# A minibinder against a strand edge of RNA 2',3'-cyclic phosphodiesterase

A single tryptophan marked the binding site on the target, an RNA 2',3'-cyclic phosphodiesterase from Coriobacteriia. It lay beside a glycine-rich strand flanked by loops, and a 70-residue minibinder was varied against this surface. Each mutant was made from, and compared with, the best design up to that point, called the working design. All structures and binding outcomes described here were computed, and none was measured.

Target sequence: MRTFIALDLPPDFADDAAALARRLSASMEGRFLPRDTYHLTLAFLGDVGETQLAAGTDALEAACTGASPVPLRSDGLGKFGRASDATLWLGIAPAPELEQLAARLRDELRDRDVPFDAKPFKAHLTLARRARIPHVGLPHLAFPQDDQAVAVTLYKSTLDRSGAIYKPLRTVRLGTGHAEGEDA

Starting binder sequence: MKTFDTIAAAEADYKKSPAYKAAAAKGYELDQQIKKPEGAPEGRTYLAEFKVHRGDDYNKPVATYSVILQ

Predicted complex (target, then binder):
């Protein structure tokens, strides 16, 4: 079962990001992702079994206990890969709340022997894959207004003919006295 | 800080530099970002940052080159 844990985007921020992506899609080729797939990955768990999934859920709840809402400020438009075949993304500015949450989540996953991609954390929102960056100037870029994320979700990822499908398995809200979920 | 009208022209200029050539010879990867300059008024002026990294270590660039896009 392919899984990841992500910070959920508030609706207005996701709408602003989708509007930015629509302007970009008019000026370049690429597979622009649907807005309903937008997320900020905190940890990629990869393909895990039921025991690891249960432990990952426990790690999510532990990491979010007492965690504050996360400020979201866009930090420019970037890419991974070559200009002729790039992953296009929106950067998210560093914030203490975000870095602490990502680090605590990774510590909780490690303590429970849950596998995850250990690459250094870089906050970003993927907008498009296999993008071809134009040789001419870019359109006017309107970046999302600052906002706040208040939920973290463990997702199951499956691939079907229409693309990736993400199913939420467990959502925890930030900035409450308790993690939302069932009593253990 | 140099000024360019396209990201492609800025990238071509950076790739001529000794810093880029040394990093490329080591197999380091080039990453780029386009940002609104802090405190700048609304407009089409952007800051383009070019960073070279060891593999996918985005947080520890070995070199950064910044230009204005207008």
């Amino acid at each position: 079962m392919r899984t990841f844990i992500a910070l959920d985007l508030p609706p207005d921020f996701a709408d602003d990001a989708a509007a930015l992506a629509r302007r970009l899609s008019a000026s370049m080729e690429g597979r622009f992702l649907p807005r309903d797939t937008y997320h900020l990955t905190l940890a990629f768990l990869g393909d895990v079994g039921e025991t690891q999934l249960a432990a990952g859920t426990d790690a999510l709840e532990a990491a979010c206990t007492g965690a504050s809402p996360v400020p979201l400020r866009s930090d420019g438009l970037g890419k991974f890969g070559r200009a002729s075949d790039a992953t296009l993304w929106l950067g998210i500015a560093p914030a203490p709340e975000l870095e602490q949450l990502a680090a605590r989540l990774r510590d909780e996953l490690r303590d429970r022997d849950v596998p995850f991609d250990a690459k250094p954390f870089k906050a970003h929102l993927t907008l498009a894959r296999r993008a071809r960056i134009p040789h001419v100037g870019l359109p006017h870029l309107a970046f999302p207004q600052d906002d706040q994320a208040v939920a973290v979700t463990l997702y199951k990822s499956t691939l079907d003919r229409s693309g990736a499908i993400y199913k939420p398995l467990r959502t925890v809200r930030l900035g409450t006295g308790h993690a939302e979920g069932e009593d253990a | 800080m140099k000024t360019f009208d396209t990201i492609a022209a800025a990238e071509a200029d950076y790739k001529k530099s000794p810093a880029y050539k040394a990093a490329a010879a080591k197999g380091y990867e080039l990453d780029q970002q386009i940002k609104k300059p802090e405190g700048a008024p609304e407009g089409r002026t952007y800051l383009a940052e070019f960073k070279v990294h060891r593999g996918d270590d985005y947080n520890k660039p070995v070199a950064t080159y910044s230009v204005i896009l207008q």

In the starting model, the binder's first strand ran alongside the target strand, joined by a backbone hydrogen bond between binder I34 and target L77. On that binder strand, Q32 rested against target K79, Q33 met the target's tryptophan, W89, and K35 formed a salt bridge with target D75. Binder T6, Y46, Y58 and N59 reached the surrounding loops.

## The paired strands and nearby loops

The first mutant carried K35I, and recognition of the target was predicted to deteriorate. The lysine, on the binder's first strand, had lain against target D75 and paired with its negative charge. Isoleucine is shorter and uncharged, and the mutant could not be placed on the target with confidence. Loss of the salt bridge was a plausible cause, and the substitution was dropped.

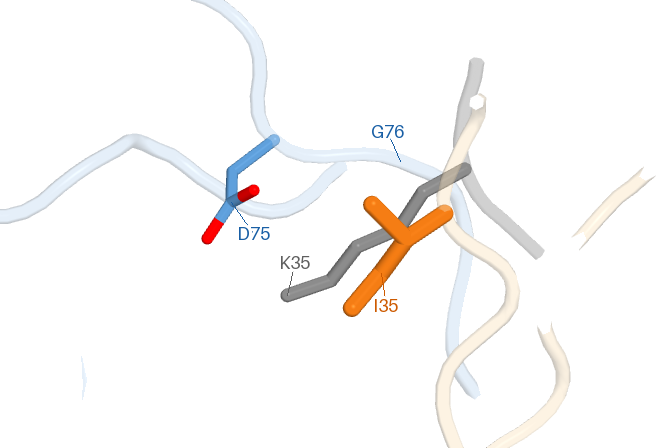
Binder K35I near target D75 and G76, with the old side chain in gray, the new one in orange and target residues in blue. Each close-up shows one of several predicted models, with close polar atoms joined by dashes; only those that persist from model to model count as bonds in the text.

With N59I, the binder was expected to bind less tightly. This loop asparagine had formed a hydrogen bond to the backbone of target F121, which a hydrocarbon side chain cannot do. No reliable binding geometry emerged for the mutant, so that explanation remained an inference. N59 was retained.

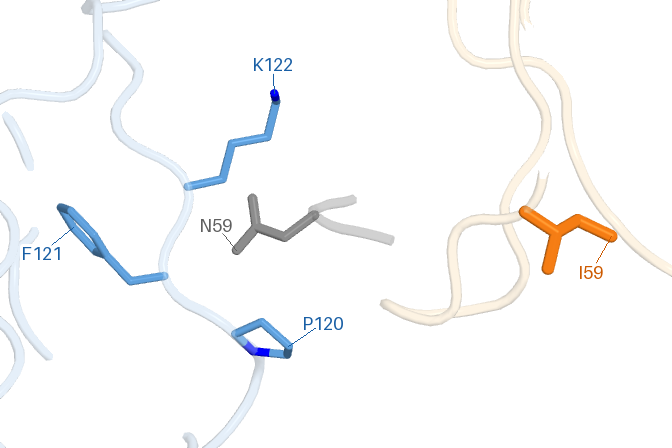
Binder N59I, laid onto the earlier design's pose, near target P120, F121 and K122.

With K35Y and R44L together, modelled binding weakened. Tyrosine removed the positive charge facing target D75, while leucine replaced a loop arginine that had only grazed target H140. The position of the binder was again uncertain. The result agreed with a need for charge at position 35, although the two substitutions could not be separated, and neither was kept.

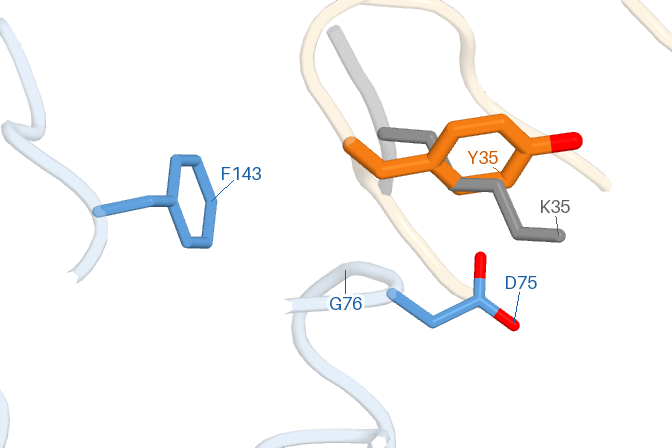
Binder K35Y near target D75, G76 and F143.

Q32M, in the first strand, was predicted to give a far better binder. Methionine lay against target K79 as glutamine had, but the two residues now also shared a backbone hydrogen bond, extending the strand pairing. Elsewhere, binder D31 met target F80, and binder I7 settled against target I133 and L138. Because the new bond joined main-chain atoms, the side chain presumably helped indirectly, perhaps by fitting the hydrocarbon stem of the lysine and letting the strands sit closer. This mutant became the working design.

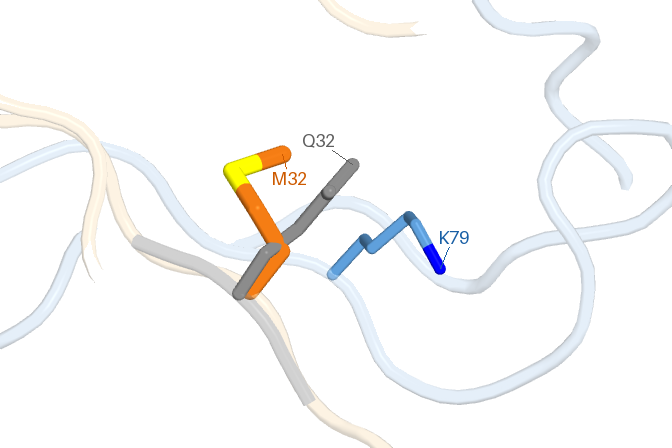
Binder Q32M beside target K79.

As a result of K35R, predicted affinity toward the target rose. Arginine preserved both the close contact and the salt bridge with target D75. Further away, binder R44 reached target P139, and binder Y46 gained contact with target L138 and a hydrogen bond to the P139 backbone. The longer reach and broad charged group of arginine may have suited the aspartate while allowing a small adjustment of the binder. K35R was carried forward with Q32M.

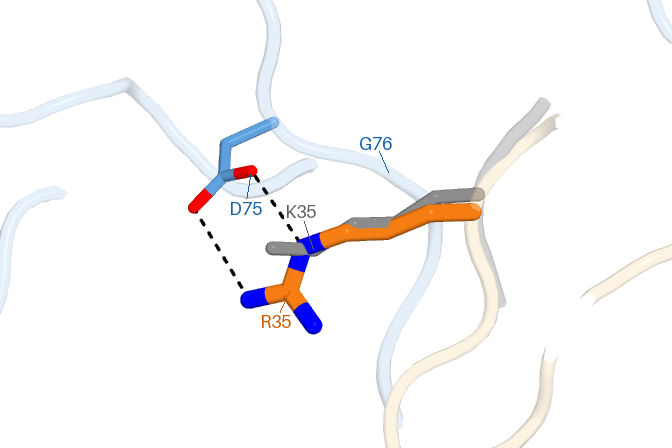
Binder K35R near target D75 and G76.

In the Y46N mutant, the computed association with the target was weaker than in the working design. The tyrosine, on the binder's second strand, had covered target L138 and L141 and formed hydrogen bonds to the backbone of P139 and L141. Asparagine scarcely reached L141, suggesting that it was too small and polar for this patch. The salt bridge between binder E11 and target K79 was among the other losses, and a new hydrogen bond from binder Y58 to the target P120 backbone evidently did not compensate. Y46 stayed.

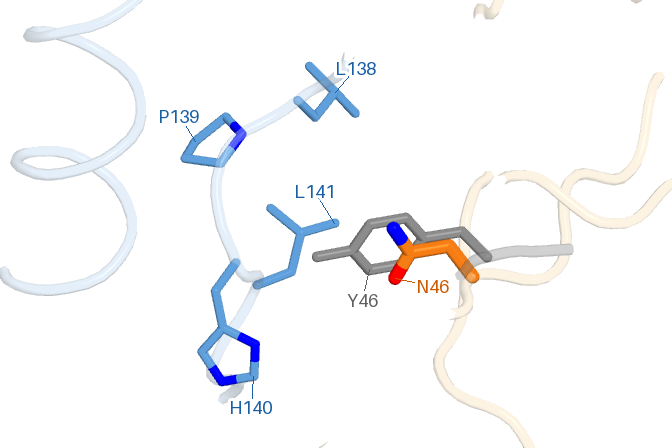
Binder Y46N near target L138, P139, H140 and L141.

## Charged and nonpolar contacts around the strands

When K15E and K60N were made together, recognition of the target was predicted to improve. In the binder's first helix, K15 had made no lasting contact, whereas E15 formed a salt bridge with target R82. Loop position 60 had no stable partner before or after. Binder E11 also gained contact with target R82 and A83, including a hydrogen bond to the A83 backbone, while contacts from binder K36, R44 and Y46 to target F143, P139 and L138, respectively, were lost. Charge reversal opposite the arginine was the likelier explanation, but it was not tested alone. Both substitutions entered the working design.

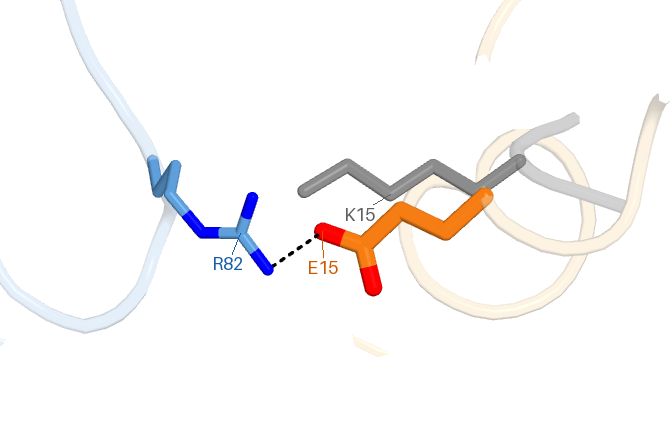
Binder K15E beside target R82.

With I34L and R35I, both in the first strand, the binder was expected to hold the target less tightly. Leucine kept the backbone hydrogen bond to target L77 but no longer nestled against that residue, and isoleucine at position 35 lost target D75 altogether. Binder Q33 also parted from target G78, although binder Y46 and Y58 made new peripheral contacts. Either substitution could have contributed, and the result fitted the earlier losses with uncharged residues at position 35. Both were discarded.

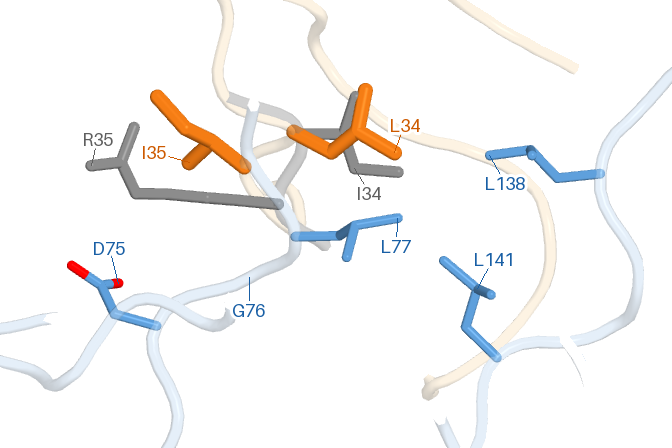
Binder I34L and R35I near target D75, G76, L77, L138 and L141.

With the loop substitutions R44M and D56K, predicted binding held steady. R44 had rested on target H140, whereas methionine only brushed target L138, P139 and H140. Lysine at position 56 touched target K119 as aspartate had, despite the reversed charge, and binder Y58 lost contact with target P120. These loop charges appeared to matter little, unless their effects cancelled. The working design was unchanged.

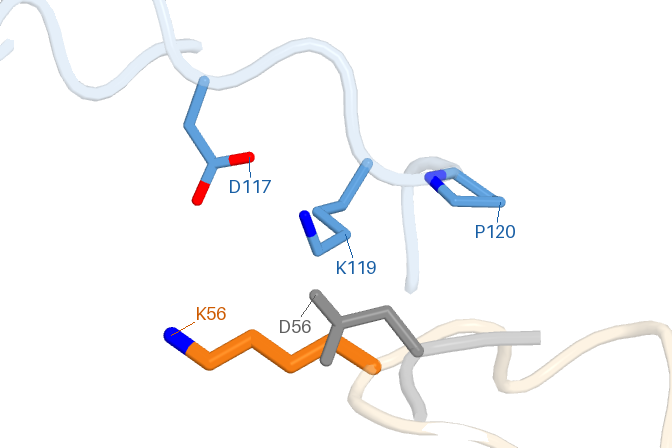
Binder D56K near target D117, K119 and P120.

I7E, in the first helix, was predicted to make a worse binder. Isoleucine had occupied a nonpolar patch formed by target I133 and L138. Glutamate stayed against I133 and gained a salt bridge with target K79, but it lost L138, and binder I34 no longer fitted closely against target L77. The added ion pair apparently did not repay the cost of placing a charge on a hydrophobic surface. I7 was retained.

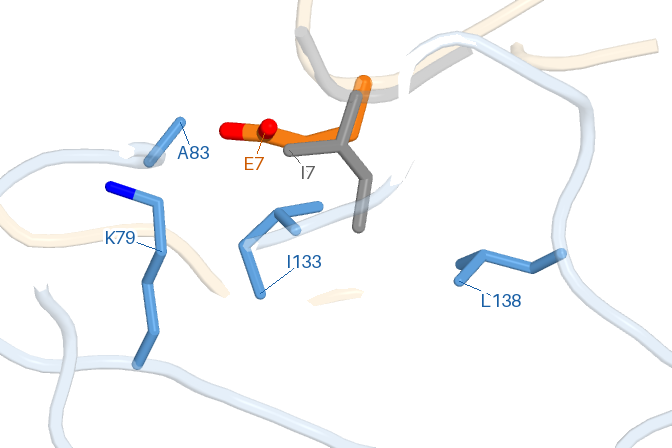
Binder I7E near target K79, A83, I133 and L138.

## The target's R82 loop and the outer contacts

As a result of Y20F, in the binder's second helix, modelled affinity was neither gained nor lost. Tyrosine had made glancing contact with target R82, and phenylalanine, which lacks the hydroxyl, lay more fully against it. Neither the hydroxyl nor the closer contact seemed important, and the substitution was not adopted.

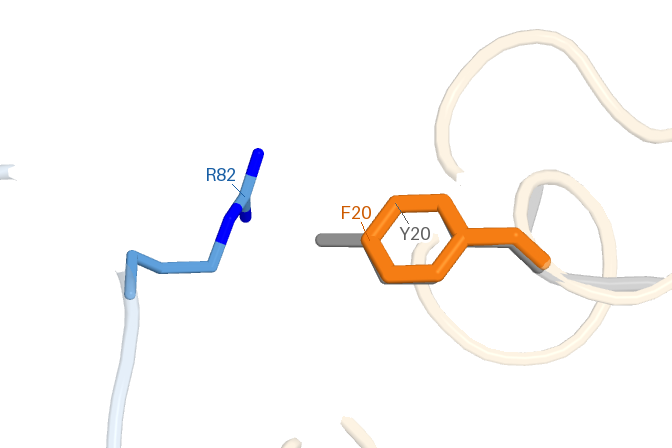
Binder Y20F beside target R82.

In the mutant combining L30E and Y58E, the predicted association was weaker than in the working design. L30, on the first strand, had shared a backbone hydrogen bond with target G81 and leaned against R82, and glutamate maintained neither interaction. In the binder loop, Y58 had covered target P120 and K122, which E58 hardly reached, and binder D56 lost target K119. Fraying at this end of the strand pairing was a reasonable explanation, although the loop had changed too. Neither substitution was kept.

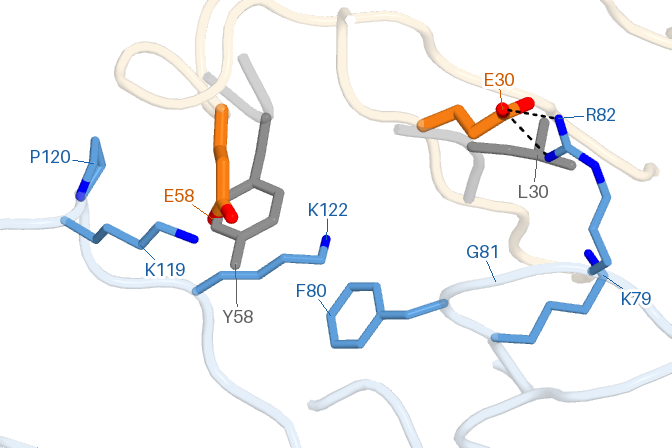
Binder L30E and Y58E near the target segment K79 to R82 and target K119, P120 and K122.

When Y46L was made, recognition of the target was predicted to deteriorate. The second-strand tyrosine had been seated on target L141, which leucine only skimmed. Binder K36 gained a hydrogen bond to the L141 backbone and contact with target F143, while binder Y58 lost target P120. Since both asparagine and leucine had fallen short, position 46 seemed to need the reach, ring or hydroxyl of tyrosine, which remained in place.

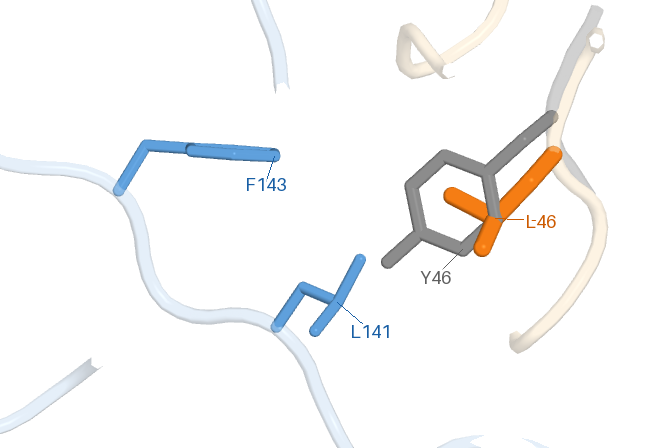
Binder Y46L near target L141 and F143.

With Y58D, the binder was expected to bind about as tightly as before. Aspartate gave up most of the tyrosine's contact with target P120 and K122, and binder D56 again lost target K119. These loop contacts therefore appeared dispensable. That pointed toward L30E as the damaging half of the earlier pair, with the reservation that aspartate and glutamate are not identical. The working design kept Y58.

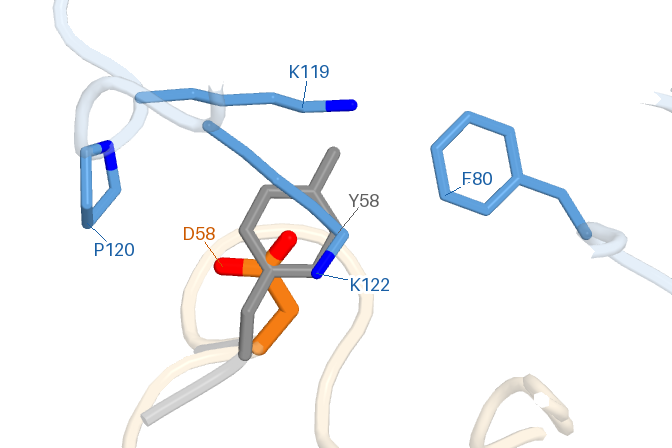
Binder Y58D near target F80, K119, P120 and K122.

## The face of the binder's first helix

With E15W, computed binding weakened. Tryptophan lay against target R82 but could not replace the glutamate's salt bridge, and binder L30 lost its own contact with that arginine. Aromatic rings often stack well on arginine, yet this single substitution suggested that an opposite charge served better here. E15 was retained.

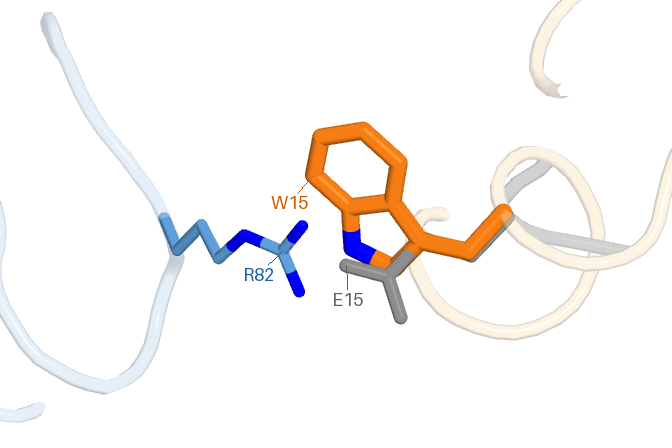
Binder E15W beside target R82.

T6Y with A8H was predicted to be a neutral change. Tyrosine, in the loop before the helix, touched target H135 and V136 as threonine had. Alanine had met only target H135, whereas histidine also reached A83, S84 and I133 and formed hydrogen bonds to H135 and the I133 backbone. Binder R44 regained target P139, and binder L30 lost target R82. The contacts did not explain why the larger interface brought no benefit, and the pair was not carried forward.

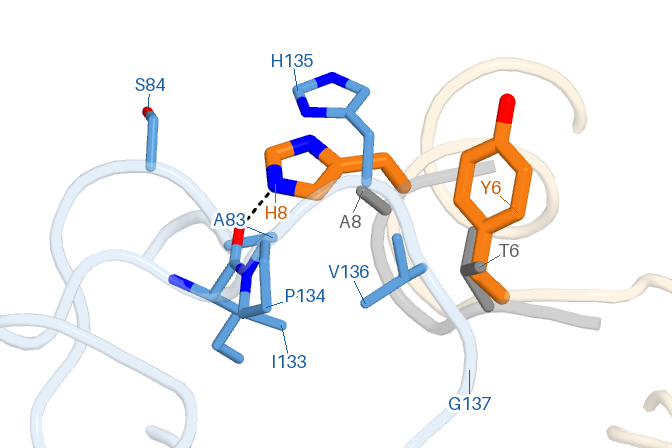
Binder T6Y and A8H near target A83, S84 and the loop from I133 to G137.

As a result of E11F, predicted affinity toward the target fell. The glutamate had formed a salt bridge with target K79, touched R82 and A83, and made a hydrogen bond to the A83 backbone. Phenylalanine found no stable partner. Despite some gains elsewhere, binder L30 lost both its backbone bond to target G81 and its contact with R82, and binder I34 shifted its packing from target L77 to L138. E11, which was kept, thus seemed to support the neighboring strand pairing as well.

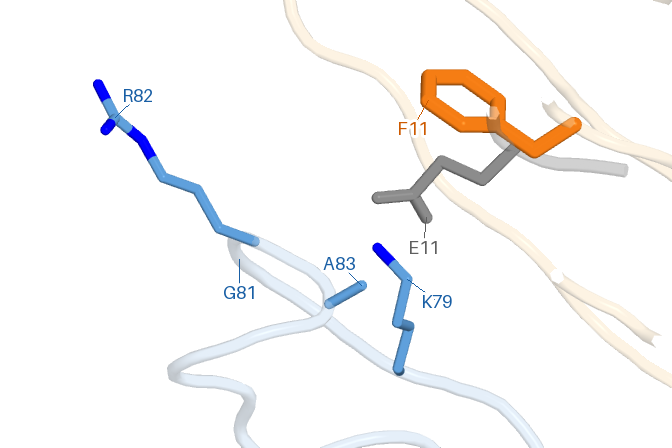
Binder E11F near target K79, G81, R82 and A83.

In the mutant carrying E11Q and L69M, the modelled association was weaker than in the working design. Glutamine, similar to glutamate in shape but neutral, made only faint contact with target K79 and A83. Position 69, on the binder's third strand, had no lasting target contact in either form. Binder L30 and I34 suffered the same losses as with E11F, which implicated the missing charge, although an effect of L69M could not be excluded. Neither substitution was adopted.

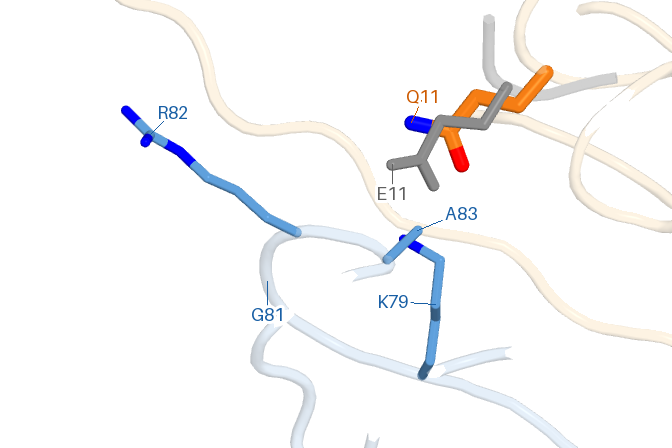
Binder E11Q near target K79, G81, R82 and A83.

## The interface as a whole

The best design carried K15E, Q32M, K35R and K60N. It was predicted to bind far better than the starting design, and its interface was modelled with confidence.

Final binder sequence: MKTFDTIAAAEADYEKSPAYKAAAAKGYELDMQIRKPEGAPEGRTYLAEFKVHRGDDYNNPVATYSVILQ

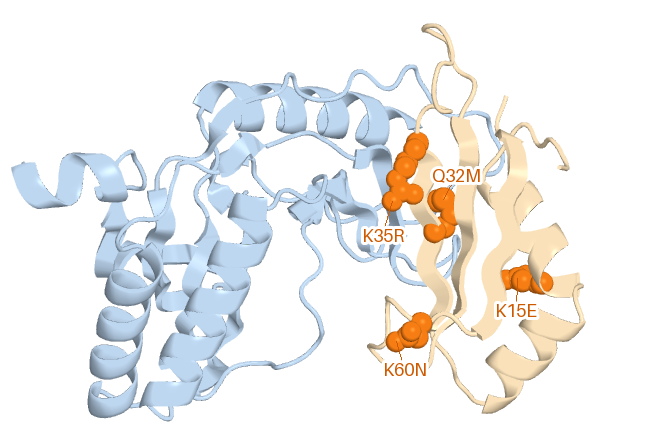
The final complex, with the target in pale blue, the binder in pale orange and the side chains that differ from the start as orange spheres.

The predictions favored a binder whose first strand paired with the target backbone, joining binder positions 30, 32 and 34 to target G81, K79 and L77. Nonpolar side chains suited these positions, and methionine at 32 gave the largest predicted gain. Around this core, the models favored complementary charges: a positive residue at binder position 35, preferably arginine, opposite target D75, and glutamates at binder positions 11 and 15 opposite target K79 and R82. They also favored isoleucine at binder position 7 against target I133 and L138, and tyrosine at 46 against target L141.

The predictions argued against removing those charges, introducing an acid at position 7 or probably at 30, and replacing Y46 with a smaller side chain. Binder positions 6, 8, 20, 44, 56 and 58 each tolerated at least one substitution, alone or in a pair, but additional contacts there did not by themselves improve predicted binding.